# Side-chain swaps in an antibody Fv against polyketide synthase PksJ

The site on cyanobacterial polyketide synthase PksJ posed a mixed chemical problem. Its largely helical surface placed aromatic and methionine side chains beside acidic ones, so a binder had to cover nonpolar patches without leaving the neighboring carboxylates stripped of water and unpaired.

Target sequence: MSTEIPNDKKQPTLTEIQNWLVAYMTEMMEVDEDEIDLSVPFDEYGLDSSMAVALIADLEDWLGRDLDRTLIYDYPTLEKLAKQVSEP

Starting Fv: VH: QVQLQQSGPRLVRPSQTLSLTCAISGDSITNSVHAWSWIRQSPSRGLEWLGRTYYQSEWHNDYAVSVKSRITVNPDTSRNQFTLQLNSVTPEDTALYYCAREFIVRSSFIAKYWGQGTLVTVSS VL: QSALTQPASVSGSPGQSITISCTGTSSDGVNIDSVTWYQQHPDKAPKVLLYYVNIRPSGVSSRFSGSKSGNTASLTISGLQAEDQADYHCSSLASNNETVFGGGTKLTVL

Predicted starting complex, target first:
């Protein structure tokens, strides 16, 4: 179990997290930004398990806090994941 | 589509500072999924990563140990560009210099887009 | 002396498969899971072939595949073609977020 980093640094807003996820998916899936639909499940973009592990790990690094490995299964779209991660 | 356009002098005297600029179009230097690096190539040393800058909540810099005492990589958000400054150059710094945009994945940095390259000669 | 060791050269005939190795030489400095492979033709910048083990960017032929075992990553090129003649570089993340490159491998297609 990773411990949460102390909250002494600015946390991104819901919009900033959504924007980060869109940029990440655009780069990883090599699609245009306007091809990303926030309500489409990750696996329908062809995101495999290796890419999913990378996404969560990179999101952790960007946020500066640990995330549950099951988040992408429980919240399998960009909009659901972003909402969950933006909550205190 | 991202483009990286390099500029700077091609001849630098020993002991002077080598300064190069990389102008970015098609992306923002503050895009947090990307990092911005300088990489050089010479027959004797091959490819050699020098340093990077990137924005994730704050600005970060990483520098190769071999040049850490002499190097600075600076972002310029107002011009959407970044620079290399390498102090106290010697003829061993003669190389083809590239800037690159890196994709940050699993705490790794993947140089997917490269500038056109600038051959810099350090000679008296 | 690079923290990543590659053979200086490899060769093969059209249609054959060849493998280029990239071995970490530091017990604590190189993350072999983060190996990236680049192809470089003369007078051109390197181009990514594979990253994060086996992720292949669009436009890269499926003839290129990657694997790892222990402290060695491998690039395999199947169905070798004349245009595959190039220099091949591996890179990896090392301690303190440094990127390190291997010495490079010149592939000759016979």
């Amino acid at each position: 179990m990773s411990t949460e980093i102390p909250n002494d640094k600015k946390q991104p807003t819901l919009t900033e997290i959504q924007n980060w996820l869109v940029a990440y998916m655009t780069e990883m899936m090599e699609v245009d930004e306007d091809e990303i639909d926030l309500s489409v499940p990750f696996d329908e973009y062809g995101l495999d398990s290796s890419m999913a592990v990378a996404l969560i790990a990179d999101l952790e690094d960007w946020l500066g806090r640990d995330l549950d490995r099951t988040l992408i299964y429980d919240y399998p779209t960009l909009e659901k994941l972003a909402k969950q991660v933006s909550e205190p | 589509q991202v483009q990286l356009q390099q500029s700077g002098p091609r001849l630098v005297r020993p002991s002077q500072t080598l300064s190069l600029t990389c102008a970015i179009s098609g992306d923002s230097i503050t895009n947090s999924v990307h990092a911005w690096s300088w990489i050089r190539q010479s027959p004797s040393r091959g490819l050699e990563w020098l340093g990077r800058t990137y924005y994730q909540s704050e600005w970060h810099n990483d520098y190769a140990v071999s040049v850490k005492s002499r190097i600075t990589v600076n972002p310029d958000t107002s011009r959407n560009q970044f620079t290399l400054q390498l102090n106290s150059v010697t003829p061993e710094d003669t190389a083809l210099y590239y800037c690159a945009r890196e994709f940050i994945v699993r705490s790794s940095f993947i140089a997917k887009y490269w500038g056109q390259g600038t051959l810099v000669t350090v000679s008296s | 002396q690079s923290a990543l060791t590659q053979p200086a050269s490899v060769s093969g005939s059209p249609g054959q498969s060849i493998t280029i190795s990239c071995t970490g030489t530091s017990s604590d400095g190189v993350n072999i899971d983060s190996v990236t492979w680049y192809q470089q033709h003369p007078d051109k910048a390197p181009k990514v072939l594979l990253y994060y083990v086996n992720i292949r960017p669009s436009g890269v032929s499926s003839r290129f595949s990657g694997s790892k075992s222990g402290n060695t990553a491998s690039l395999t090129i199947s169905g070798l073609q004349a245009e595959d003649q190039a220099d091949y570089h591996c890179s990896s993340l090392a301690s303190n977020n440094e990127t390190v490159f291997g010495g490079g491998t010149k592939l000759t297609v016979l």

All structures and binding effects described here were computed, not measured. Binder residues are labeled heavy or light, and numbering is sequential along each chain. Each variant was compared with the template, meaning the best design up to that point.

## Heavy His34→Arg

The predicted consequence of heavy His34→Arg was a large loss in binding. The histidine had hydrogen-bonded to target Glu27, whereas the variant could not be placed reliably on the target. Although arginine can pair with glutamate, it may have been too long for this CDR-H1 position.

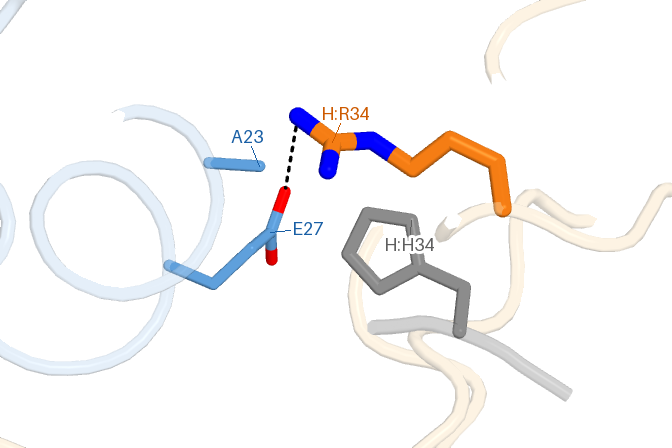
Heavy His34→Arg, with the old side chain in gray, the new one in orange, and target Ala23 and Glu27 in blue. Throughout, dashed lines are the polar contacts of just the one model drawn; the text follows the consensus of the predictions, so the two can differ.

## Heavy Phe103→Trp

With heavy Phe103→Trp, computed affinity decreased relative to the template. The CDR-H3 phenylalanine had rested against target Tyr24, Glu27 and Met28. Tryptophan gave no dependable binding geometry, suggesting that its larger ring fitted this space poorly.

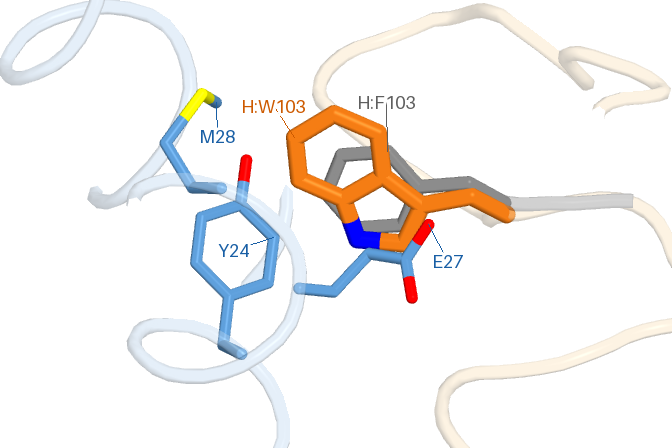
Heavy Phe103→Trp, overlaid on the template's pose, with target Tyr24, Glu27 and Met28.

## Heavy Ser107→Lys

The heavy Ser107→Lys variant was predicted to bind more strongly and became the template. In CDR-H3, serine had hydrogen-bonded to target Asp61 and, through the backbone, to target Asp58. Lysine only grazed these residues, so direct contacts did not explain the gain. Longer-range attraction between its positive charge and the aspartates may have contributed.

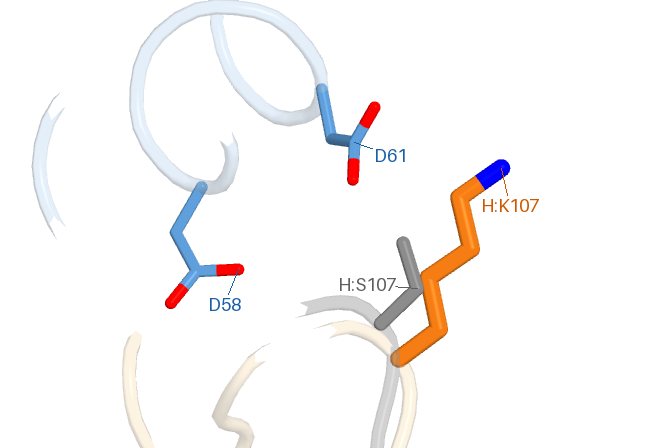
Heavy Ser107→Lys beside target Asp58 and Asp61.

## Heavy Arg101→Leu

Modeling suggested that heavy Arg101→Leu greatly loosened binding. The CDR-H3 arginine had formed a salt bridge with target Glu27, and with leucine the binder's placement became uncertain. A nonpolar side chain presumably deprived that carboxylate of an important partner.

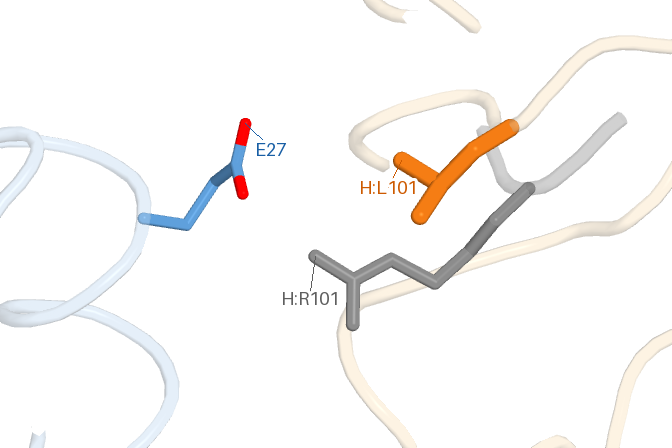
Heavy Arg101→Leu beside target Glu27.

## Heavy Ser32→Pro

When heavy Ser32→Pro was introduced, the predicted complex was tighter, and the swap was kept. Serine had lain against target Trp62, while proline met target Trp20. Light Tyr52 and Ile55 also regained their starting contacts with target Ala54 and Met28, respectively. Proline's nonpolar ring suits an aromatic face and may also have stiffened CDR-H1.

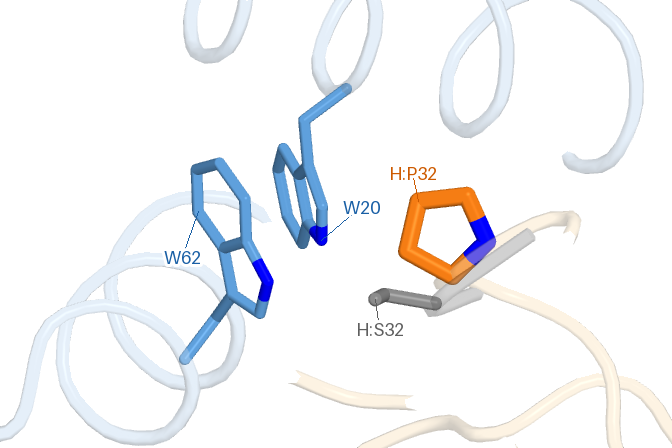
Heavy Ser32→Pro with target Trp20 and Trp62.

## Light Tyr51→Phe

Light Tyr51→Phe brought a loss in predicted binding. This framework tyrosine had only brushed target Met28. Phenylalanine made fuller contact with it, but neighboring light Tyr52 lost its packing against target Ala54. The hydroxyl may therefore have helped to position the adjoining loop.

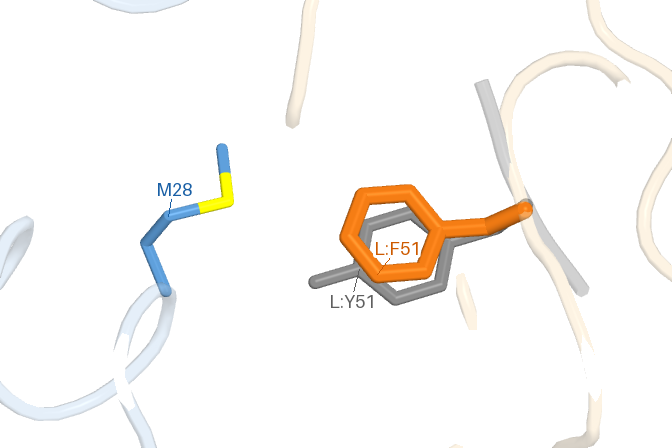
Light Tyr51→Phe beside target Met28.

## Heavy Ser57→Phe

With heavy Ser57→Phe, computed affinity increased, and this variant became the template. The CDR-H2 serine had scarcely reached target Trp62, whereas phenylalanine lay against both target Pro12 and Trp62. Elsewhere, heavy Arg106 gained a salt bridge to target Asp58. Covering more of the nonpolar patch was a plausible source of the improvement.

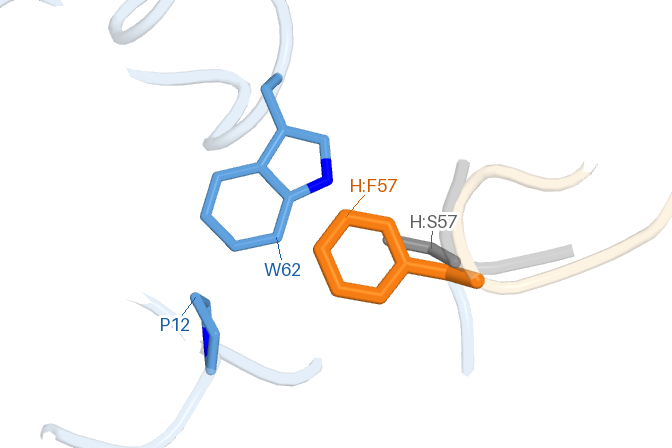
Heavy Ser57→Phe with target Pro12 and Trp62.

## Heavy Val105→Glu

The heavy Val105→Glu variant was predicted to bind far more weakly than the template. The CDR-H3 valine had made glancing contact with target Tyr24, Met28 and Asp58. Glutamate leaned on the methionine but brought its negative charge near the aspartate, making repulsion a likely cause. Heavy Arg106 also lost its packing against target Ala57 and its salt bridges to target Asp58 and Asp61.

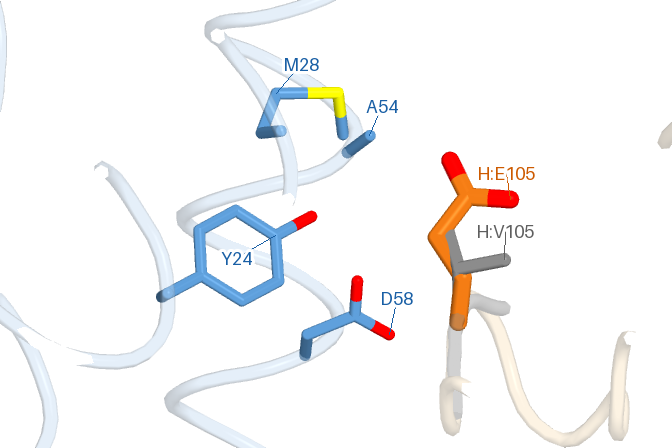
Heavy Val105→Glu among target Tyr24, Met28, Ala54 and Asp58.

## Heavy Val105→Ala

The modeled complex suggested that heavy Val105→Ala left binding about the same, so valine stayed. Alanine retained only a marginal contact with target Asp58, and the binder shifted. Heavy Lys107 gained a salt bridge to target Asp61, while heavy Arg106 lost the same contacts as in the glutamate variant. Those losses alone were thus unlikely to explain the glutamate penalty.

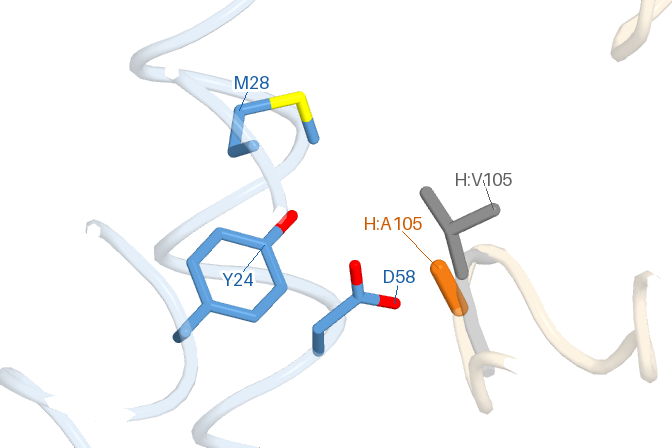
Heavy Val105→Ala with target Tyr24, Met28 and Asp58.

## Heavy Phe57→Arg

When heavy Phe57→Arg was introduced, the predicted complex was about as tight, and phenylalanine was retained. Arginine preserved the packing against target Pro12 and Trp62 and added hydrogen bonds to the backbone of target Lys10, Trp62 and Leu63. Heavy Arg106, however, lost its salt bridges to target Asp58 and Asp61, so gains and losses may have canceled.

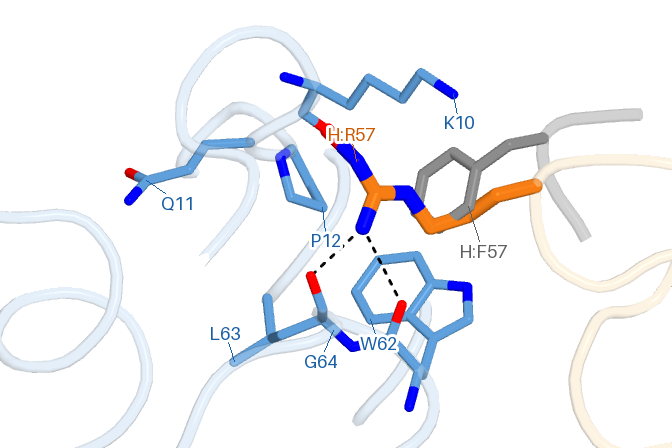
Heavy Phe57→Arg with target Lys10, Pro12, Trp62, Leu63 and their neighbors.

## Heavy Tyr113→Phe

Heavy Tyr113→Phe made no appreciable difference to predicted binding and was not adopted. The CDR-H3 tyrosine had only skimmed target Glu27, and phenylalanine made no persistent contact. The hydroxyl apparently contributed little here.

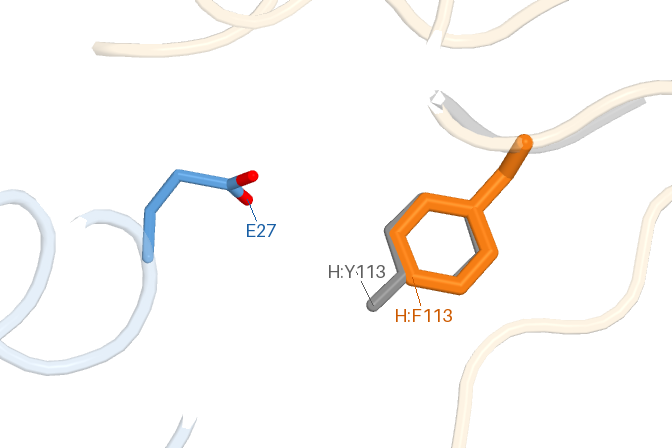
Heavy Tyr113→Phe with target Glu27.

## Light Ile55→Lys

With light Ile55→Lys, computed affinity roughly matched that of the template, which was retained. The CDR-L2 isoleucine had rested on target Met28, whereas lysine only grazed target Met28 and Met51. Close packing from this position seemed dispensable.

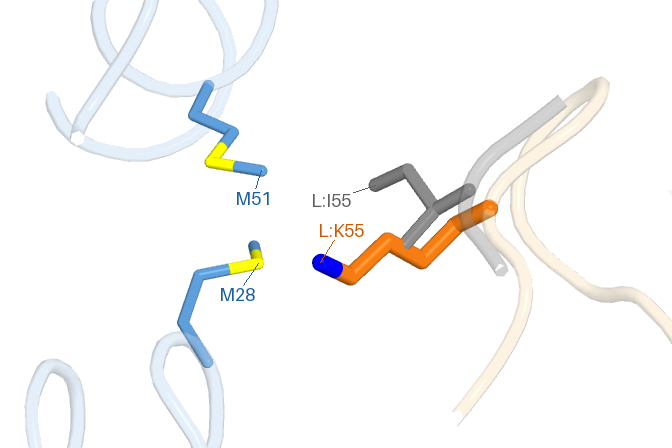
Light Ile55→Lys with target Met28 and Met51.

## Heavy Val105→Tyr

The heavy Val105→Tyr variant was predicted to bind more strongly and was carried forward. Where valine had hardly engaged the surface, tyrosine settled against target Met28 and Ala54. Heavy Phe103 gave up its contact with target Met28, and heavy Arg106 its salt bridges to target Asp58 and Asp61. The ring probably outweighed these losses by filling space that valine and alanine left open, without glutamate's charge.

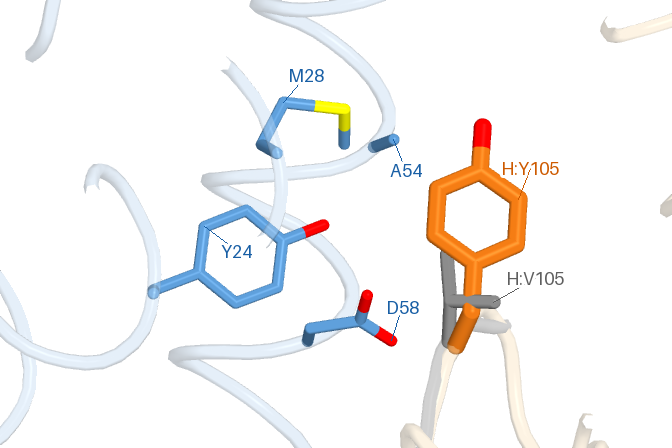
Heavy Val105→Tyr among target Tyr24, Met28, Ala54 and Asp58.

## Heavy His60→Arg

Modeling suggested that heavy His60→Arg left binding essentially unchanged, and the template kept histidine. Neither side chain made lasting contact with the target from this CDR-H2 position. The added charge was probably too remote from the acidic residues to matter.

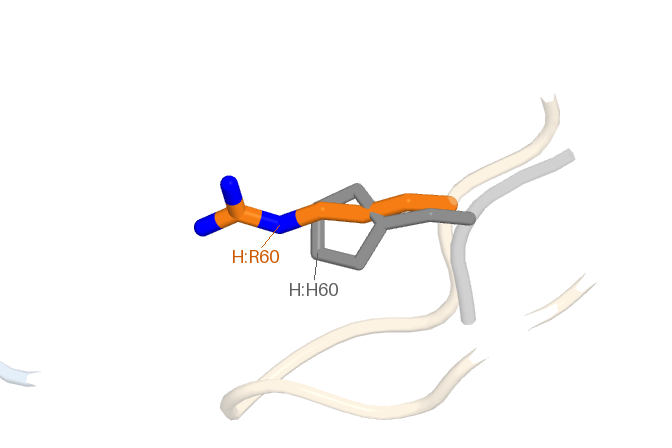
Heavy His60→Arg, with no target residue near enough to be drawn.

## Heavy Val33→Tyr

When heavy Val33→Tyr was introduced, the predicted complex was far weaker, so valine remained. This CDR-H1 residue had nestled against target Trp20, Ala23 and Tyr24, and the variant had no well-defined bound arrangement. Tyrosine was probably too bulky for a position so close to the helix.

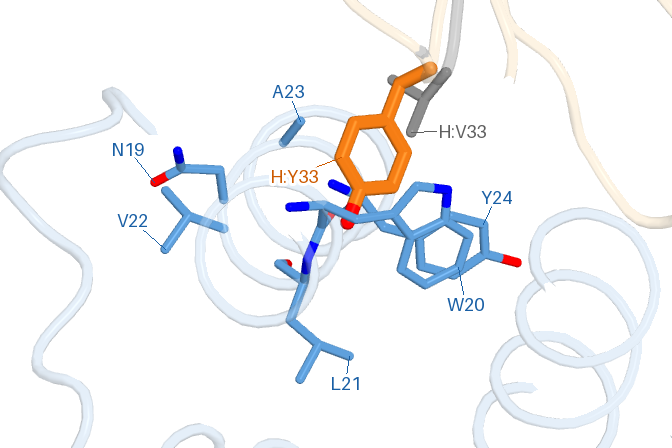
Heavy Val33→Tyr, overlaid on the template's pose, with target Asn19 through Tyr24.

## The resulting design and the preferences of the site

The best design combined heavy Ser32→Pro, Ser57→Phe, Val105→Tyr and Ser107→Lys with an unchanged light chain. It was predicted to bind far better than the starting Fv, and its interface was modeled with confidence.

Final Fv: VH: QVQLQQSGPRLVRPSQTLSLTCAISGDSITNPVHAWSWIRQSPSRGLEWLGRTYYQFEWHNDYAVSVKSRITVNPDTSRNQFTLQLNSVTPEDTALYYCAREFIYRKSFIAKYWGQGTLVTVSS VL: QSALTQPASVSGSPGQSITISCTGTSSDGVNIDSVTWYQQHPDKAPKVLLYYVNIRPSGVSSRFSGSKSGNTASLTISGLQAEDQADYHCSSLASNNETVFGGGTKLTVL

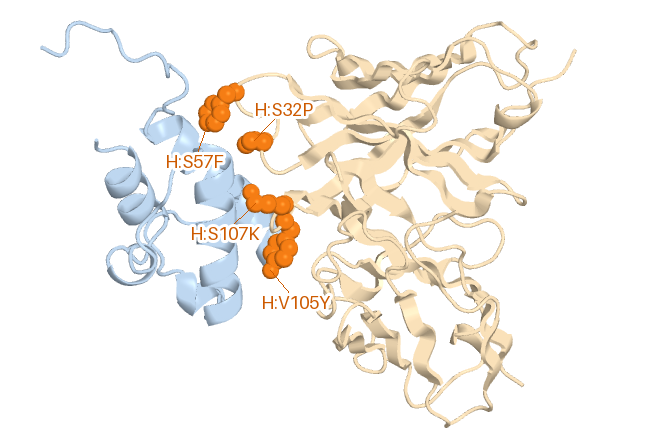
The whole final complex, with the target in pale blue, the binder in pale orange, and side chains that differ from the start as orange spheres.

The predictions favored a binder that supplied polar partners to the target's acids. Target Glu27 was held by a hydrogen bond from heavy His34 and salt bridges from heavy Arg101 and Lys112. In the final complex, heavy Lys107 paired with target Asp61, heavy Arg106 made a backbone hydrogen bond to target Asp58, and light Ser58 hydrogen-bonded to target Glu30. Heavy Arg106, heavy Lys112 and light Ser58 were never varied, so their importance remained untested.

On the nonpolar patches, the predictions favored side chains sized to the available space. These were a compact valine at heavy 33 against target Trp20, Ala23 and Tyr24, a phenylalanine at heavy 103 against target Tyr24 and Glu27, and a proline at heavy 32 against target Trp20 and Trp62. Larger residues suited heavy 57, where phenylalanine or arginine covered target Pro12 and Trp62, and heavy 105, where an uncharged aromatic ring reached target Met28 and Ala54.

The predictions disfavored extra bulk at heavy 33, 34 or 103, a nonpolar replacement for heavy Arg101, an acid at heavy 105 near target Asp58, and removal of the light Tyr51 hydroxyl. Despite the target's acidity, added positive charge improved predicted binding only at heavy 107, beside target Asp58 and Asp61.